The target is an acyl carrier protein from Cyanophyceae, with this sequence: MSNQPLTTLEKSTITSEIVSLILANVRDIAEEQDIEISDNLDENTPLFGKHGLFDSLGLVSLVVAVEEAIADKYGVTVSLADEKAMSQKHSPYRNISSLAEYASSLIPTET

The starting binder is a nanobody, numbered sequentially along its chain rather than by an antibody scheme: QVQLVESGGGLVQPGRSLRLSCAASGYTSSPFLMAWYRQAPGKQRELVASILLGGRAEYADSVKGRFTISRDNGKNTVYLQMNSLKPEDTAVYYCNVDTSKYWGQGTQVTVSS

Every structure here is a model, and every statement about binding is a prediction drawn from a modelled interface, not a measurement.

We begin with F32V, in the binder's CDR1. Phe32 rests against a largely hydrophobic patch of the target made of Leu59, Val60, Ala81, Met86 and Tyr93. The edit is predicted to diminish binding sharply, and the model can no longer place the nanobody with confidence. Valine is hydrophobic too, but it is short and branches next to the backbone, so it probably cannot reach far enough into the patch. We keep the starting design as the parent sequence, the one that each new design is built on and compared with.

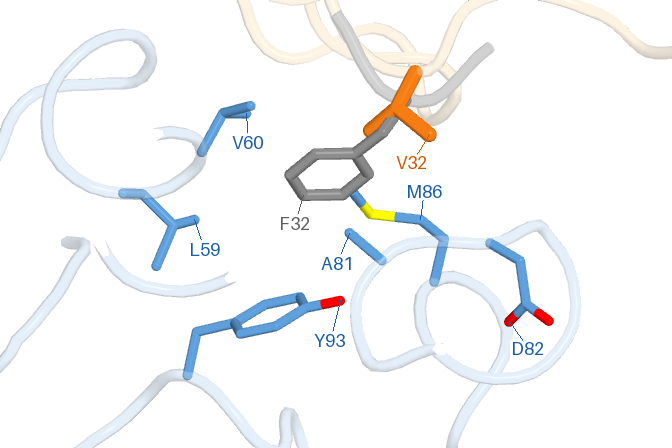
F32V beside target Leu59, Val60, Ala81, Met86 and Tyr93, with the old side chain in gray, the new one in orange and the target's residues in blue. Dashes in these pictures mark polar contacts in a single prediction; the text follows the consensus of the predictions, so the two can differ.

Now take L52D, in CDR2, where the binder's Leu52 lies against the target's Phe48 and Ser56. This design ranks far worse and yields no reliable pose. A likely reason is that aspartate brings a charge, which needs water or a polar partner, to a place where leucine covered an aromatic ring. Leu52 stays.

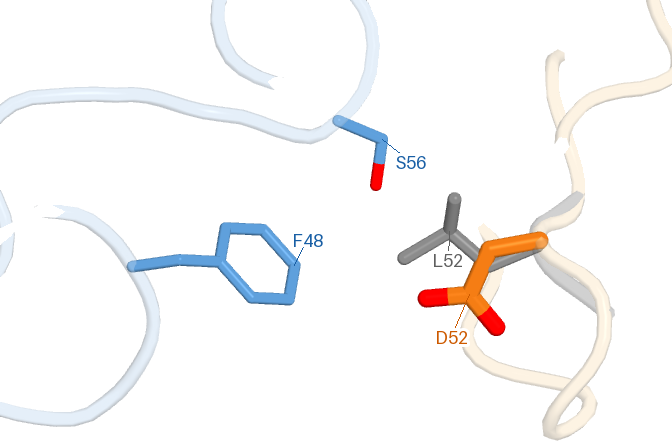
L52D laid onto the earlier design's pose, with target Phe48 and Ser56.

With F32M we return to the phenylalanine on the patch around the target's Val60 and Met86. The edit is predicted to be neutral. Met32 touches the same residues that Phe32 did; elsewhere, the binder's Thr99 picks up target Ser61, and its Leu53 loses target Asp82. So the ring seems dispensable when a flexible, nonpolar side chain can cover the same ground. With nothing gained, the parent sequence stands.

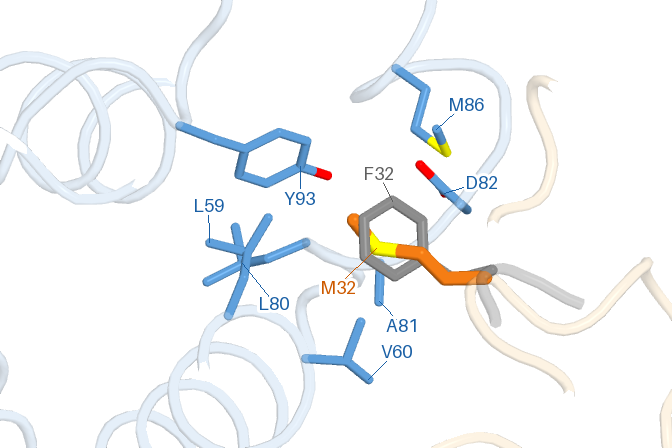
F32M with target Leu59, Val60, Ala81, Met86 and Tyr93.

What about F32N, which replaces that same ring and its contacts from target Leu59 to Tyr93 with an amide? It is predicted to be strongly deleterious, and no dependable pose emerges. Asparagine is small and polar, and this mostly greasy surface probably cannot repay it for the water it would have to shed. We keep Phe32.

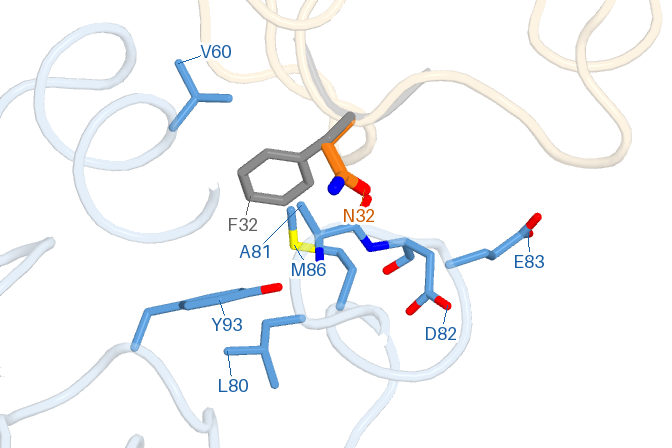
F32N laid onto the earlier design's pose, with target Val60, Ala81, Met86 and Tyr93.

The next design is F32L+S50N. Phe32 sits on the target's hydrophobic patch, while Ser50, in CDR2, only grazes target Ser56. Together the edits rank far worse than the parent sequence, leaving the placement of the binder uncertain. Asparagine might crowd a spot that suits the smaller serine, but with both positions changed we cannot assign the loss to either. Neither edit is carried forward.

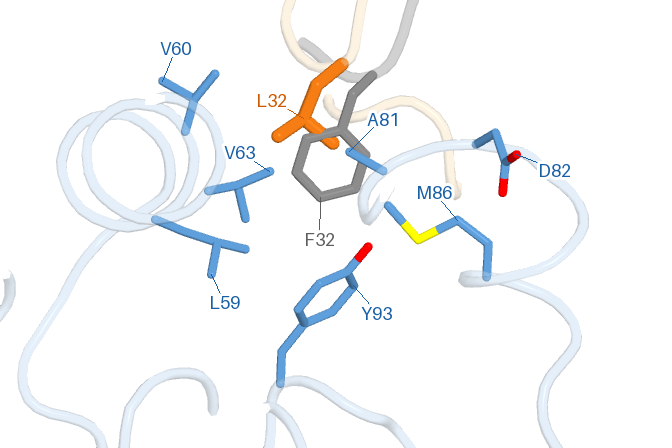
F32L with target Leu59, Val60, Ala81, Met86 and Tyr93.

Consider L33I+L53R. In CDR1, Leu33 leans on the target helix bearing Ser56, Leu57 and Val60; in CDR2, Leu53 meets target Asp82, Glu83 and Met86. The pair is predicted to diminish binding greatly, and the model settles on no convincing complex. Isoleucine moves the branch toward the backbone, which could spoil the fit against the helix, while arginine trades a compact nonpolar group for a long, charged one. Either could be responsible, and both leucines stay.

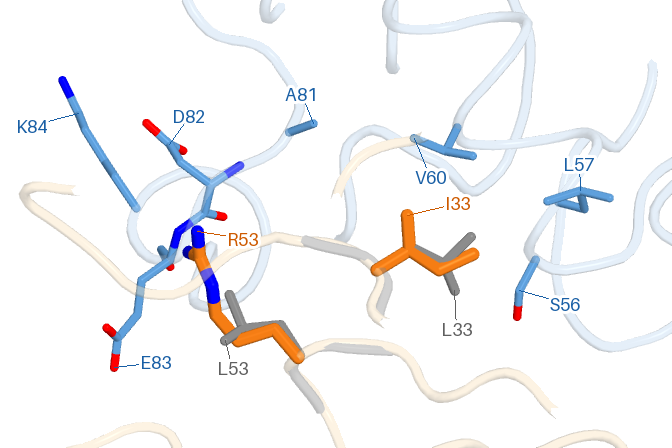
L33I+L53R laid onto the earlier design's pose, with target Ser56, Leu57, Val60, Asp82 and Glu83.

In L53R+E58R, both edits fall in CDR2. Leu53 lies by the target's acidic Asp82 and Glu83, along with Met86. Glu58 hydrogen-bonds to the side chain and backbone of target Ser56, though it also sits near the like charge of Asp55. This design ranks far worse, again without a trustworthy pose. Counting charges would have favored both arginines, but the lost packing or the lost hydrogen bonds may matter more, and this pair cannot tell us which. The parent sequence is unchanged.

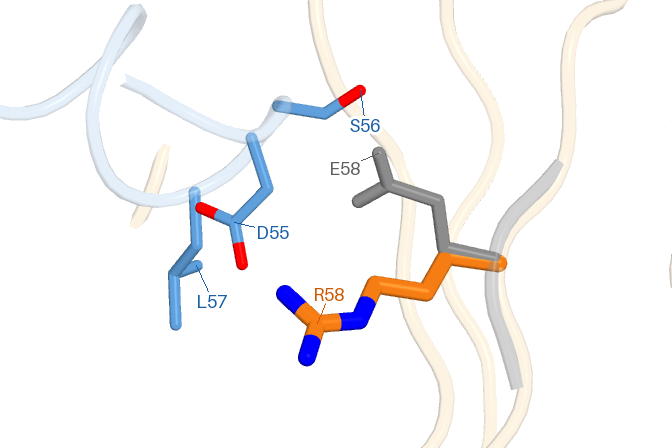
E58R laid onto the earlier design's pose, with target Asp55, Ser56 and Leu57.

We move to CDR3 with D98N+T99V. The binder's Asp98 rests on target Val60, and its Thr99 on target Leu57. Here the edits are predicted to boost binding. Val99 contacts both Leu57 and Val60, Asn98 lightly brushes Val60 and Val64, and the binder's Phe32 gains a contact with target Asp82. Each edit roughly preserves shape while reducing polarity: one removes a charge, and the other swaps a hydroxyl for a methyl. That plausibly suits this hydrophobic helix face, although we cannot divide the credit. This design becomes the parent sequence.

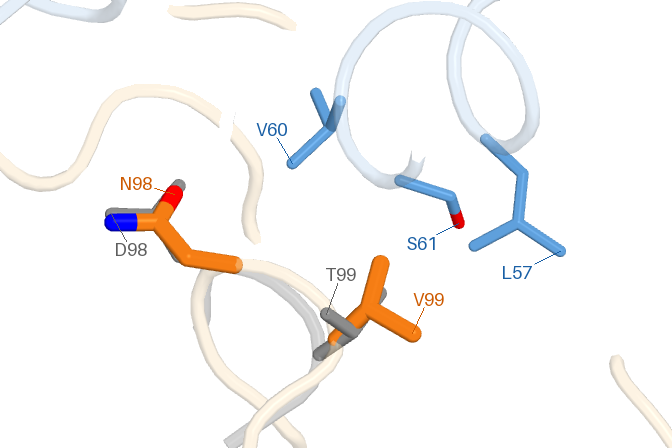
D98N+T99V with target Leu57, Val60 and Ser61.

On that background we make L53K, where the binder's Leu53 now lies against target Glu83. The edit is predicted to be highly deleterious, and the pose becomes unreliable. This time position 53 changes alone, and the result agrees with both designs that put arginine there. Despite the acidic neighbor, the site seems to prefer compact nonpolar packing to a positive charge. Leu53 stays.

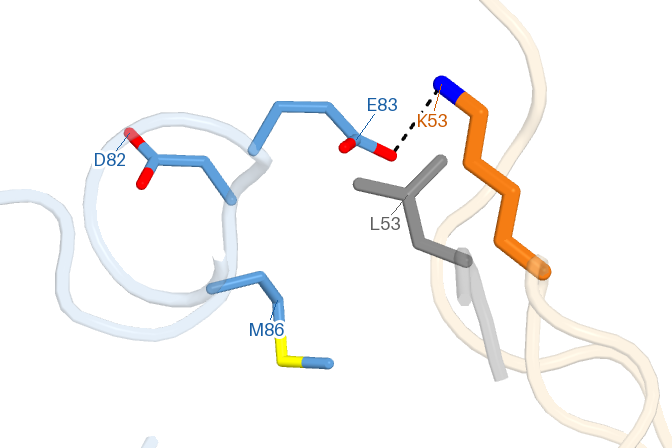
L53K with target Asp82, Glu83 and Met86.

Then comes L52S, at the leucine that covers the target's Phe48 and Ser56. Predicted binding is much diminished, with no well-defined complex. Serine is uncharged, so the charge of aspartate need not have been the whole problem earlier. Both replacements are smaller and more polar than leucine, which suggests that Phe48 needs a sizeable hydrophobic partner. We retain Leu52.

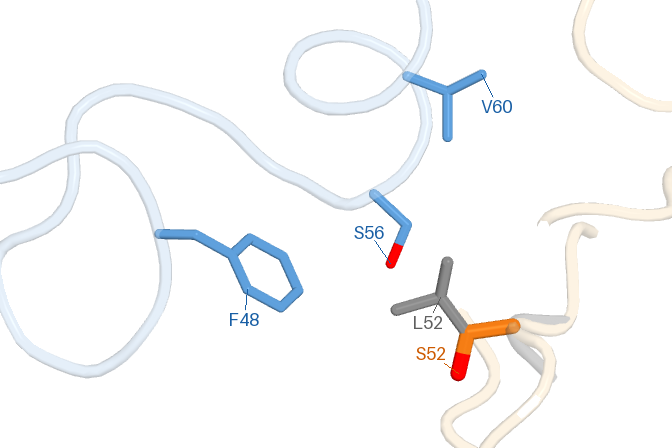
L52S laid onto the earlier design's pose, with target Phe48, Ser56 and Val60.

N98I changes the CDR3 asparagine that just reaches the target's Val60 and Val64. The design ranks far worse, and the model is unsure where the binder goes. The contacts do not explain this, since isoleucine looks like a natural neighbor for valines. Perhaps its branched shape does not fit, or the loop needs a small polar residue here. Asn98 remains.

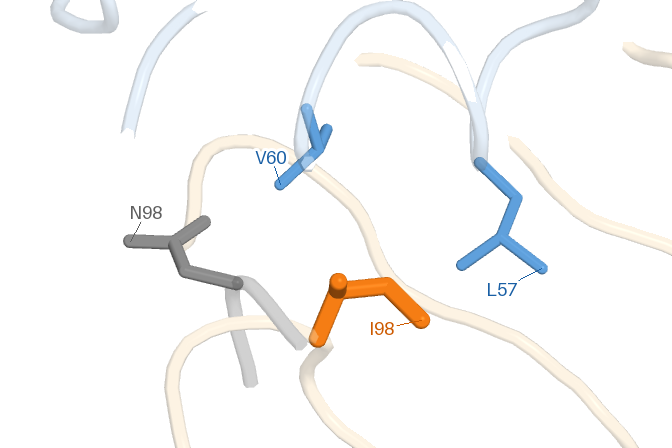
N98I with target Leu57 and Val60.

Next door is V99L, where the binder's Val99 nestles against target Leu57 and Val60. This edit is predicted to be severely deleterious, and it gives no credible pose. Threonine and valine, both accommodated here, are compact and branch at the first side-chain carbon. Leucine extends farther and may be too long for the space beside the helix. We keep Val99.

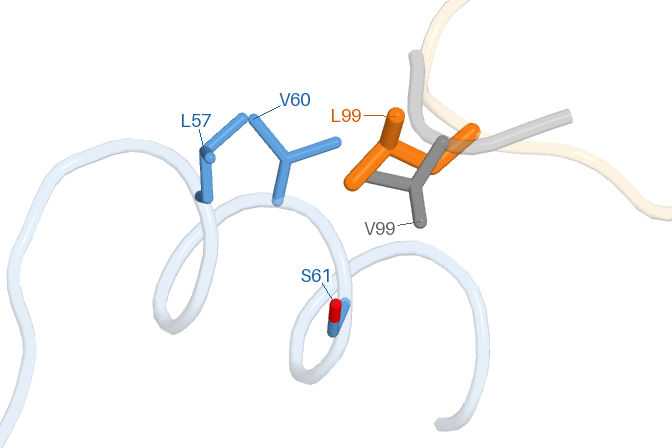
V99L with target Leu57, Val60 and Ser61.

Now we make F32L by itself. In the current parent sequence, Phe32 contacts the target's Val60, Ala81, Asp82, Met86 and Tyr93. The edit is predicted to be beneficial. Leu32 keeps all of these partners except Asp82, and its backbone forms a hydrogen bond with the backbone of Ala81. Around it, the binder's Ser30 makes a backbone-to-backbone hydrogen bond with target Glu83, Asn98 bonds to the backbone of Ala81, and Leu53 regains Met86.

Leucine apparently has the nonpolar reach that valine and asparagine lack, and its shape may let CDR1 settle closer than phenylalanine does. The result casts suspicion on S50N in the earlier pairing, but CDR3 has also changed since then, so the comparison is not clean. This design is our new parent sequence.

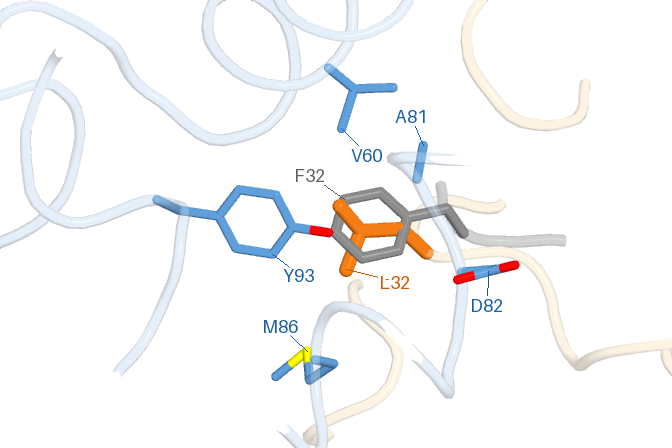
F32L with target Val60, Ala81, Asp82, Met86 and Tyr93.

E58D shortens the CDR2 glutamate that hydrogen-bonds to the side chain and backbone of target Ser56, close to the negative Asp55. The design ranks about the same. Asp58 keeps a hydrogen bond to Ser56, but loses both the backbone bond and the close approach to Asp55. Giving up an attraction and a repulsion together may roughly cancel. The parent sequence keeps Glu58.

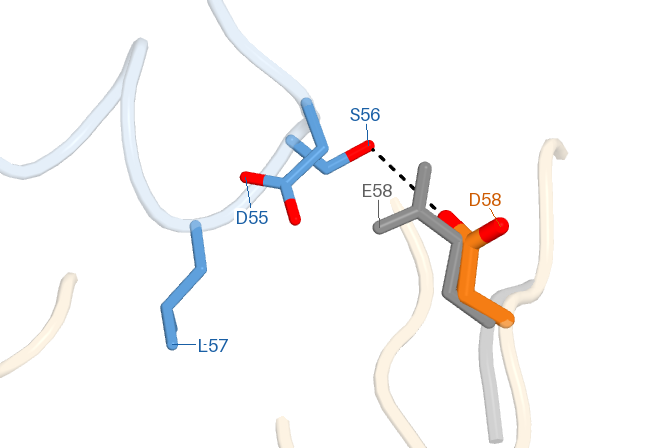
E58D with target Asp55, Ser56 and Leu57.

Back in CDR1 we have S30L, where Ser30 engages target Glu83 through a hydrogen bond between their backbones. The edit is predicted to boost binding. Leu30 preserves that bond and adds side-chain packing against Glu83. Glutamate is charged at its tip but has a nonpolar stem, and leucine probably takes advantage of that surface. We carry Leu30 into the parent sequence.

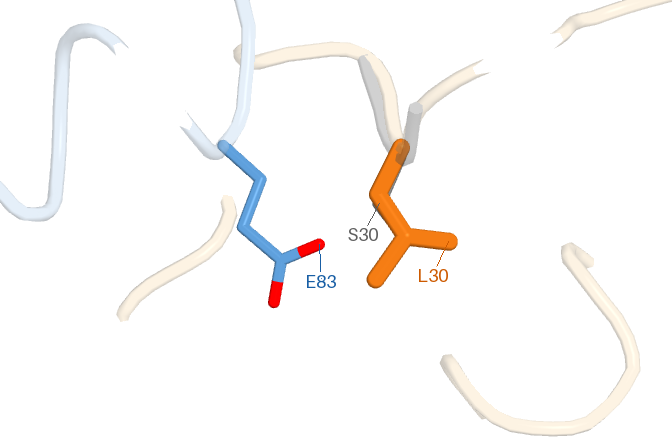
S30L with target Glu83.

L30F puts a ring in place of that leucine, which both lies against target Glu83 and bonds to its backbone. This design ranks worse. Phe30 keeps the same packing partner and the same hydrogen bond, so the contacts do not account for the drop. A rigid, flat ring may simply follow the glutamate less well than leucine does. Leu30 stays.

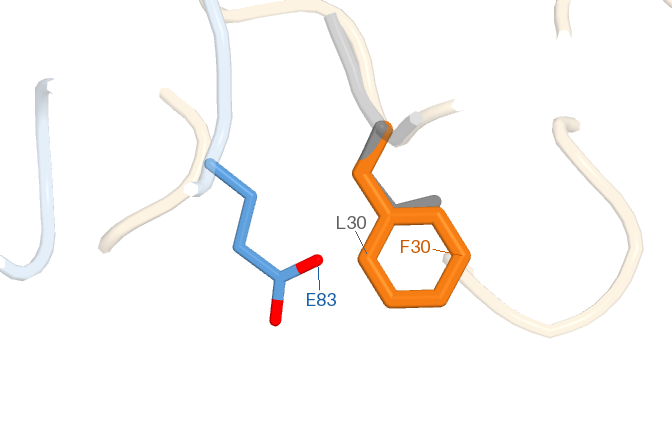
L30F with target Glu83.

The best design overall is therefore S30L+F32L+D98N+T99V, which ranks far better than the starting nanobody and has a confidently predicted interface.

Its sequence is: QVQLVESGGGLVQPGRSLRLSCAASGYTSLPLLMAWYRQAPGKQRELVASILLGGRAEYADSVKGRFTISRDNGKNTVYLQMNSLKPEDTAVYYCNVNVSKYWGQGTQVTVSS

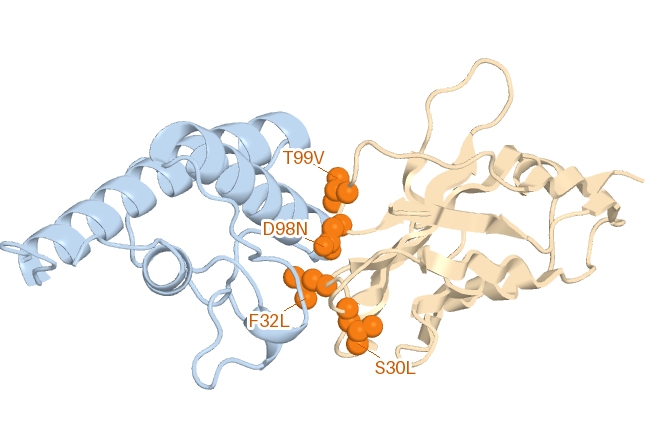
The whole final complex, with the target in pale blue, the binder in pale orange and the side chains that differ from the start as orange spheres.

So what does this target want from a binder? The predictions favor closely sized hydrophobic side chains, supported by hydrogen bonds to the target's backbone. At binder position 32, leucine does best on the patch formed by target Val60, Ala81, Met86 and Tyr93, with phenylalanine and methionine also workable. The target's Leu57 and Val60 are covered by the binder's Leu33 and compact Val99. Target Phe48 is met by Leu52, with Arg56 alongside, and target Glu83 is flanked by Leu30 and Leu53, the latter also reaching Met86.

In the modelled polar contacts, the binder's backbone at positions 30 and 32 pairs with that of target Glu83 and Ala81. Binder Asn98 also bonds to the Ala81 backbone, and Ser29 to target Asp82. At position 58, either glutamate or aspartate can hydrogen-bond to target Ser56.

The predictions argue against valine or asparagine at binder position 32, small polar residues at 52, and a positive charge at 53, however inviting the nearby acids look. They also disfavor phenylalanine at 30, isoleucine at 98 and leucine at 99. On this surface, they favor a hydrophobic side chain only where its length and shape fit the space.